Biochemist: The target is a cupin domain-containing protein from Sphingomonadales.

Target sequence: MRLAMIMALAAGTAAAPPAAPPQTHAQIDVPRARAQQVIVQSREFPVGGESGWHVHPGTEVAYVTAGRLELRIKGKTTVLEPGDSFTMPRGVAHNGANHGAEPARVVITLVVDKGVPPRQSVAAP

Starting binder: MILILISKGDLVIVILIFDDYAIIFVGDDKKDSQYILDLDDDKPPSDDVKVFKNEKEFKDYLDKL

Modelled complex:
Amino acid sequence: MRLAMIMALAAGTAAAPPAAPPQTHAQIDVPRARAQQVIVQSREFPVGGESGWHVHPGTEVAYVTAGRLELRIKGKTTVLEPGDSFTMPRGVAHNGANHGAEPARVVITLVVDKGVPPRQSVAAP
Amino acid sequence: MILILISKGDLVIVILIFDDYAIIFVGDDKKDSQYILDLDDDKPPSDDVKVFKNEKEFKDYLDKL
Repeated sequence: MRLAMIMALAAGTAAAPPAAPPQTHAQIDVPRARAQQVIVQSREFPVGGESGWHVHPGTEVAYVTAGRLELRIKGKTTVLEPGDSFTMPRGVAHNGANHGAEPARVVITLVVDKGVPPRQSVAAP
Repeated sequence: MILILISKGDLVIVILIFDDYAIIFVGDDKKDSQYILDLDDDKPPSDDVKVFKNEKEFKDYLDKL
């Protein structure tokens, strides 16, 4: 069964627009390996909240739904606003921080190895 | 596996597409939540997660969101 054709049609512009059509923010191939799990979280970052520097044993895809979030990786800081997404590969150190004036909310999807912590703290790179 | 992130109005929708089935999570972006799916097992972790093994049912569900 190939559901990818359905996604291409949903992304197409030929059909008459329904009220409030879906908007695609990310579509990625995620390598699937044996002994993995998918974790989907909806989380709040309070004002001043930070994840701390960490890595995942797999892929992260995240989507900001409210507020703003600073995404830090080695040598780069990116400000994410509602509607922005990011992808984080296995083993890349990163830190999300809310230095805005209001709570931030993020939907986080992890495709990670089972049997190990889904995040591991690391030193700032 | 193909991971697709979609929004529709206030809904955040995470779609996982495999060769023979699809799984849809509809996120509540107003409170903290966590769902875990073991990729060796296609059993949905909660009522908020739908599994589709039929292309028509999958399309029909997406059209209703």

Structural biologist: Every structure and change in binding discussed here is predicted rather than measured.

Biochemist: What do the binder edits I6E, D29P and D41K do together?

Structural biologist: Computed binding goes up, and this candidate becomes the reference. In the binder's first strand, I6 rests against target P22; glutamate keeps that contact, reaches target Q23 and hydrogen-bonds to target T24, suiting these polar neighbours. Binder loop residue 29 still contacts target T65 and R105, while 41 has no steady partner. No edit can take sole credit.

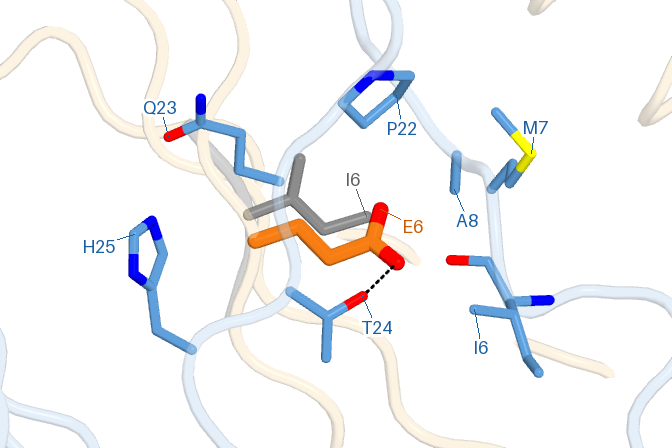
I6E near target P22, Q23 and T24, with the old side chain gray, the new one orange and target residues blue. Each close-up shows one of several predicted models, with close polar atoms joined by dashes; only those that persist from model to model count as bonds in the text.

Biochemist: With those carried forward, what about M1L, L5R and I13E?

Structural biologist: They are predicted to impair binding, so the reference stays. Binder M1 and L5 pair with the target's backbone and lie against target V30 and Y63, respectively. Afterwards the binder shifts and that pairing is lost. Arginine may fit poorly into leucine's largely nonpolar site, though its effect isn't isolated. Binder position 13 makes no steady contact either way.

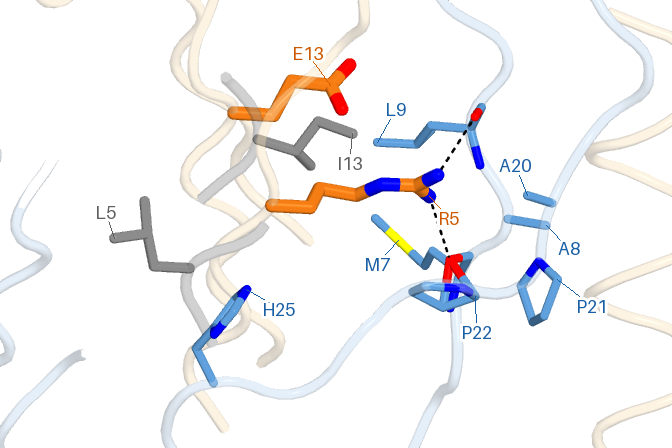
L5R and I13E near target P21, P22 and H25, with the old binder laid onto the new pose.

Biochemist: And Y35L alone?

Structural biologist: Computed binding rises, giving a new reference. In the binder's fourth strand, both residues make the same backbone hydrogen bond with target V40, so the contacts don't explain the gain.

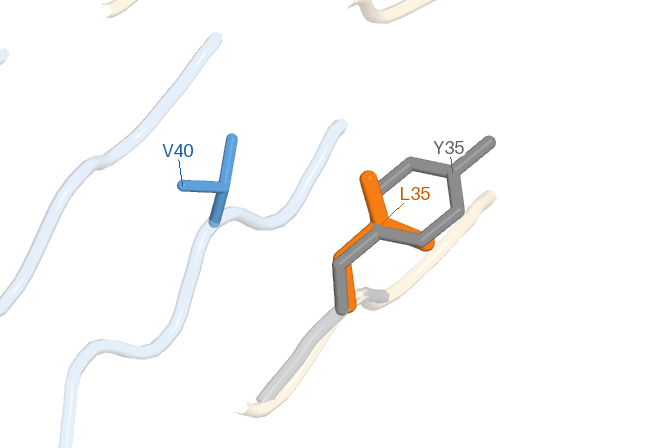
Y35L beside target V40.

Biochemist: How does D32E fare?

Structural biologist: Computed binding drops sharply. Binder loop residue D32 forms a salt bridge with target R105. Glutamate instead meets target R43 and E44, and the backbone hydrogen bonds from binder P29 and K31 to R105 disappear. The charge is unchanged, so the extra length probably upsets the loop's fit.

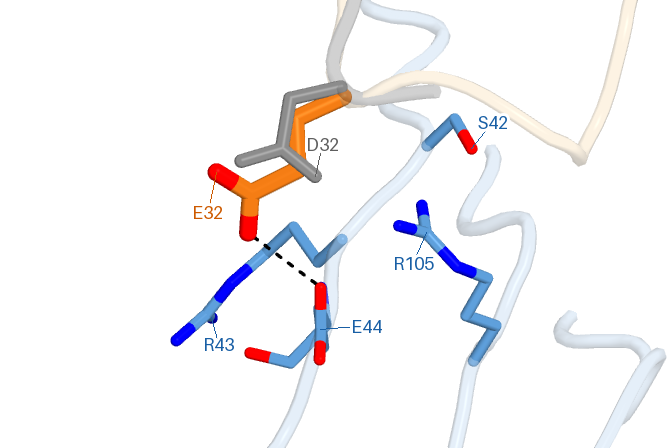
D32E among target S42, R43, E44 and R105.

Biochemist: What about a candidate with P29L, L35S and I36M?

Structural biologist: It is predicted to impair binding greatly. Binder residue 29 still touches target T65 but loses its backbone bond to target R105. Binder 35 stays paired with target V40, and 36 stays against target I39. Proline's rigidity may help shape the loop, but any of these edits could contribute.

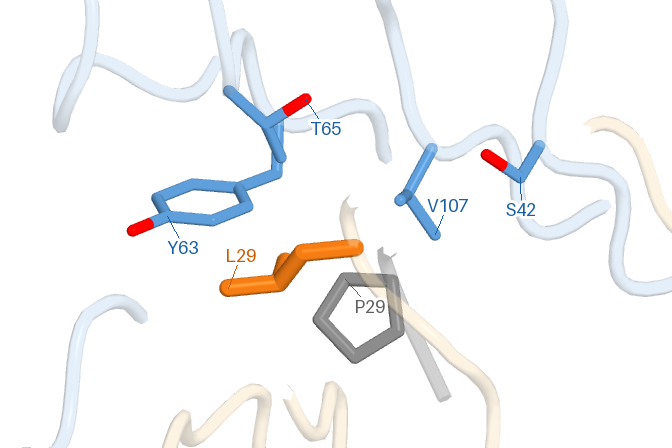
P29L near target S42, Y63, T65 and V107.

Biochemist: What does Q34N do?

Structural biologist: Computed binding is about the same, and the reference keeps glutamine. In the binder's fourth strand, Q34 lies against target I39 and hydrogen-bonds to target Q41. The shorter asparagine hardly reaches them, which suggests those contacts add little.

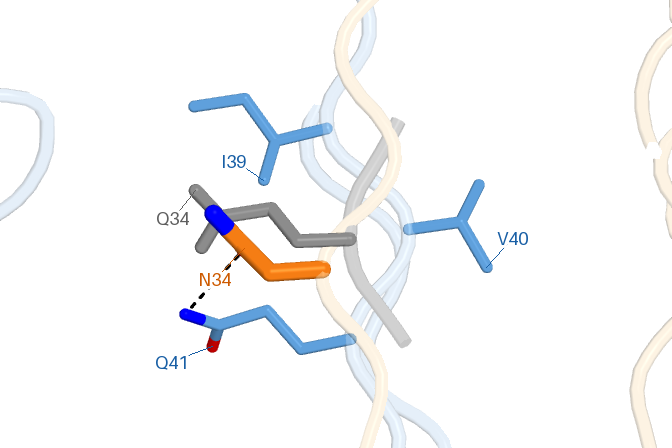
Q34N beside target I39, V40 and Q41.

Biochemist: And L39D?

Structural biologist: Computed binding falls steeply. Binder L39, in the loop after the fourth strand, nestles against target Q36 and V38. Aspartate keeps the backbone bond to Q36 and gains a salt bridge with target R32, but loses the packing. Nonpolar bulk appears to be worth more here than a charge pair.

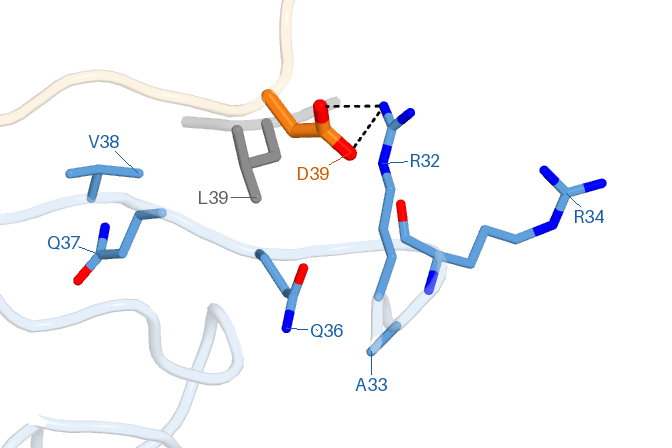
L39D near target R32, Q36 and V38.

Biochemist: What happens with I2K, I4V and L39K?

Structural biologist: Together they are predicted to impair binding severely. The binder shifts, and its K39 loses leucine's packing and backbone bond while sitting near target R32, another positive charge. In the binder's first strand, V4 still contacts target Q27, but K2 only grazes it. Losing L39 is a plausible cause, as with aspartate, though it isn't isolated here.

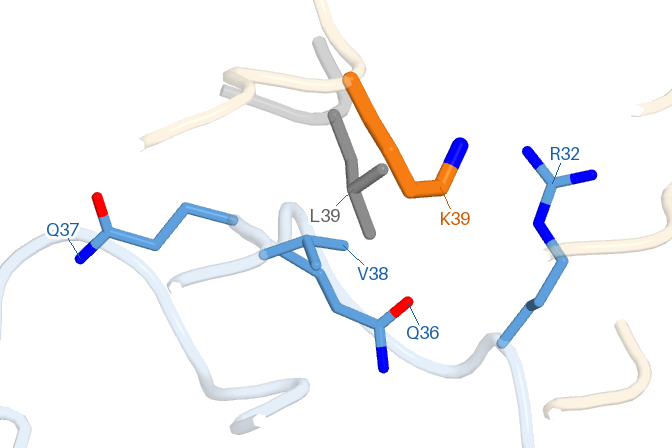
L39K near target R32, Q36, Q37 and V38.

Biochemist: How about L37F?

Structural biologist: It is predicted to improve binding, and this candidate becomes the reference. Both residues pair the binder's fourth strand with the backbone of target V38. Phenylalanine generally suits strands, but no new contact accounts for the improvement.

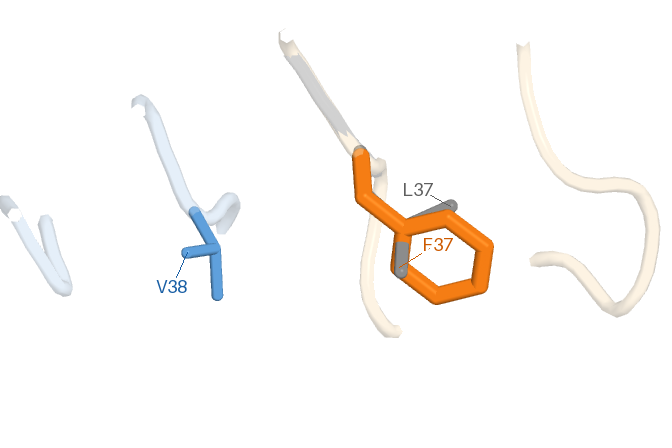
L37F beside target V38.

Biochemist: What does E55L do?

Structural biologist: Computed binding goes down a long way. E55, on the binder's helix, touches target M1, whereas leucine has no steady partner. A polar side chain may suit this spot better, but that lost contact is a thin explanation for so large a change.

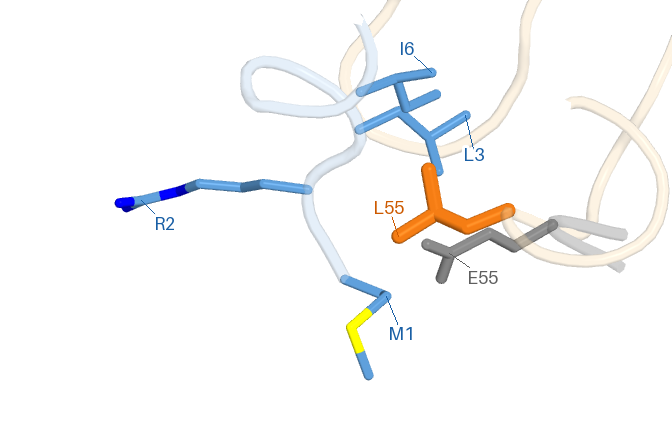
E55L near target M1, R2, L3 and I6.

Biochemist: And D48N?

Structural biologist: There is a large fall in computed binding. This binder loop position has no lasting contact with the target before or after. The edit removes a negative charge, but the contacts leave the result unexplained.

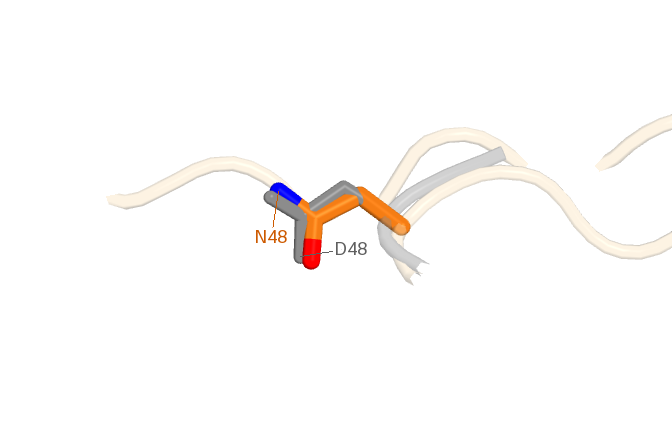
D48N, with no target residue close enough to be drawn.

Biochemist: How does K8Y turn out?

Structural biologist: It is predicted to impair binding substantially. K8, in the binder's first strand, rests on target P22, and tyrosine touches target P21 as well. Aromatic rings often sit well against proline, so the contacts don't explain the loss.

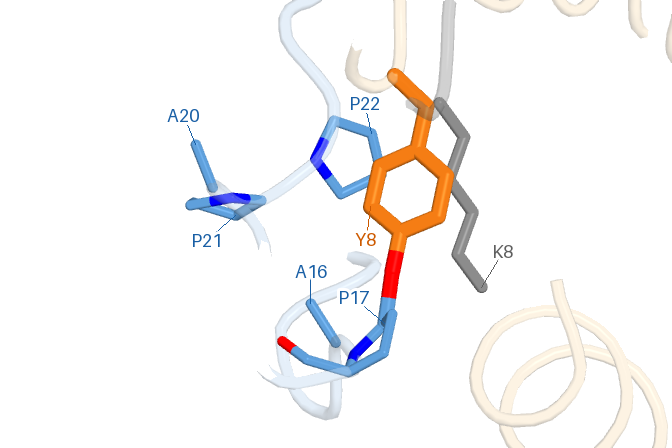
K8Y near target A20, P21 and P22.

Biochemist: What about L35F?

Structural biologist: Computed binding goes down sharply, although the backbone bond with target V40 remains. Elsewhere, binder P29 loses its backbone bond to target S42. Leucine outperforms both tyrosine and phenylalanine in these predictions, so an aromatic ring may be awkward here, for reasons the local contacts don't reveal.

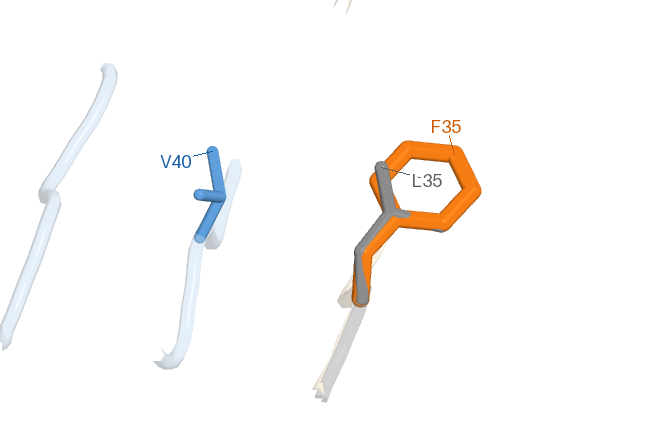
L35F beside target V40.

Biochemist: And D40Y?

Structural biologist: It is predicted to impair binding heavily. Binder loop residue D40 forms a salt bridge with target K114, which tyrosine exchanges for a hydrogen bond to target R32. A negative charge seems better suited to this positively charged patch.

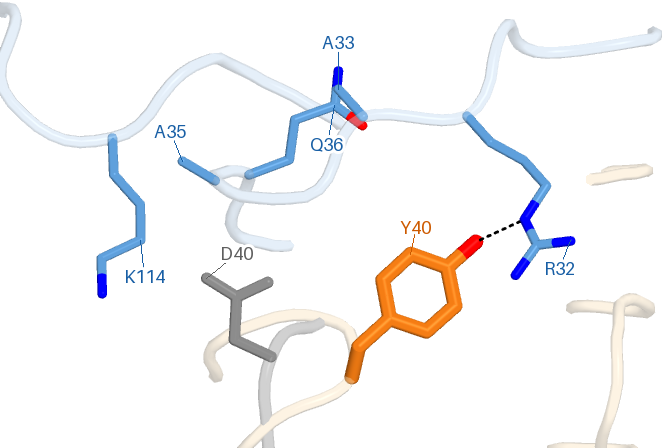
D40Y near target R32, Q36 and K114.

Biochemist: What comes of combining D32E, Q34N and K59L?

Structural biologist: Computed binding is far lower. Binder E32 again lacks the salt bridge to target R105, and binder N34 lacks the hydrogen bond to target Q41. On the binder's helix, L59 only brushes target I6 and L9, where lysine has no steady partner. The earlier single edits point to D32E as the likeliest cause.

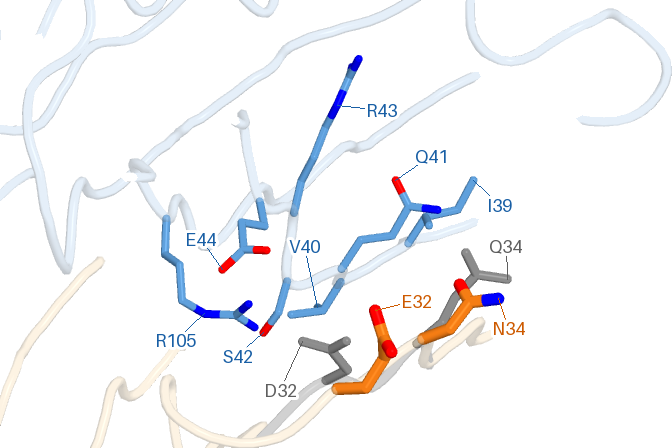
Q34N and D32E near target I39, Q41, S42 and R105.

Biochemist: How about M1S, L35M and E55I?

Structural biologist: This candidate is predicted to impair binding greatly, and the binder shifts. Its S1 keeps the backbone bond with target V30 but loses methionine's nonpolar contact with target V30 and V111. Binder 35 stays paired with target V40, while binder 55 loses touch with target M1. The effects can't be separated.

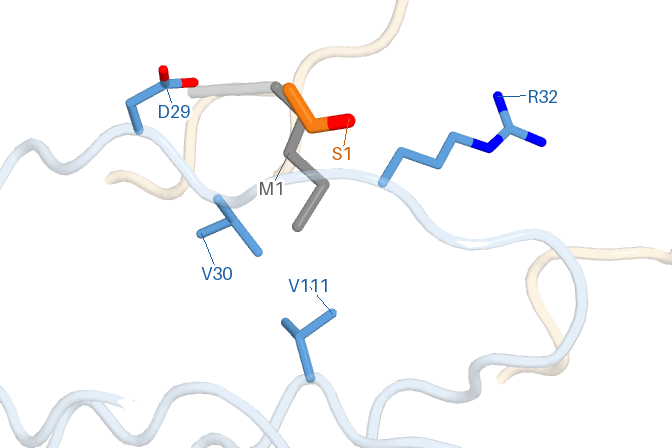
M1S near target D29, V30, R32 and V111.

Biochemist: What does S7T do?

Structural biologist: Computed binding goes down. In the binder's first strand, both residues pair with the backbone of target Q23 and hydrogen-bond to target H25. Threonine also presses against target H25 and Y63, so its extra methyl group may crowd the site.

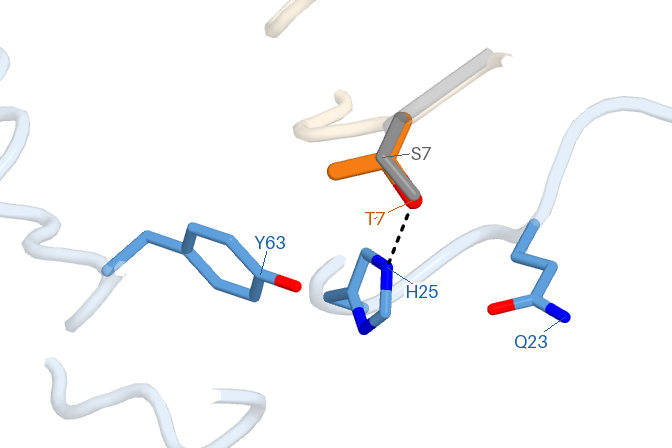
S7T beside target Q23, H25 and Y63.

Biochemist: And E6A, F58I and K59H?

Structural biologist: Computed binding declines steeply. Binder E6 lies against target Q23 and T24, which the small alanine scarcely reaches. Binder helix positions 58 and 59 go from no steady contact to grazing target L3 and L9, respectively. Losing glutamate's reach may matter, but so may the helix edits.

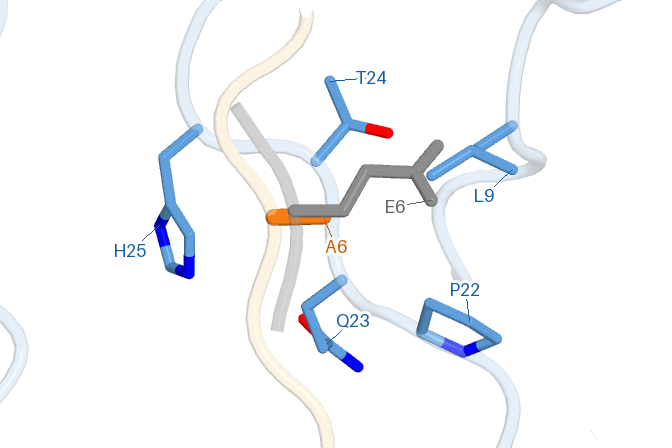
E6A near target P22, Q23, T24 and H25.

Biochemist: Which candidate is best overall?

Structural biologist: The reference carrying I6E, D29P, Y35L, L37F and D41K. Its computed binding is far above that of the starting binder, and its interface is predicted with confidence.

Final binder: MILILESKGDLVIVILIFDDYAIIFVGDPKKDSQLIFDLDKDKPPSDDVKVFKNEKEFKDYLDKL

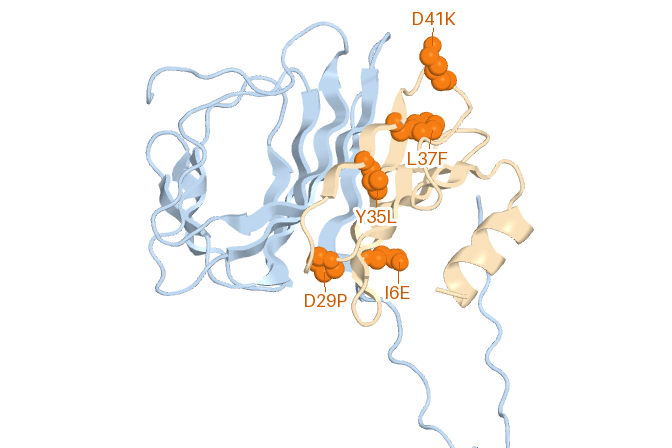
The whole final complex, with the target pale blue, the binder pale orange and side chains that differ from the start as orange spheres.

Biochemist: So what does this target want from a binder?

Structural biologist: The predictions favor backbone pairing along both the binder's first strand, against target Q23 to V30, and its fourth strand and following loop, against target Q36 to S42. Nonpolar side chains support that pairing: binder M1, L3 and L5 cover target V30, V61, Y63 and V111, while binder L16, F25 and L39 gather around target V38.

Single edits favor aspartate at binder 32 and 40, facing target R105 and K114. They also favor a small serine at binder 7, leucine at 35 and 39, and phenylalanine at 37. Binder K8, D48 and E55 are worth keeping, though the reasons are unclear. Support for binder E6 and P29 comes only from combined edits, and position 34 tolerates asparagine.

In the binder, the predictions argue against lengthening D32, putting a charge at 39, or placing aromatic rings at 8, 35 or 40. They favor keeping the existing salt bridges and nonpolar packing over trading them for new contacts.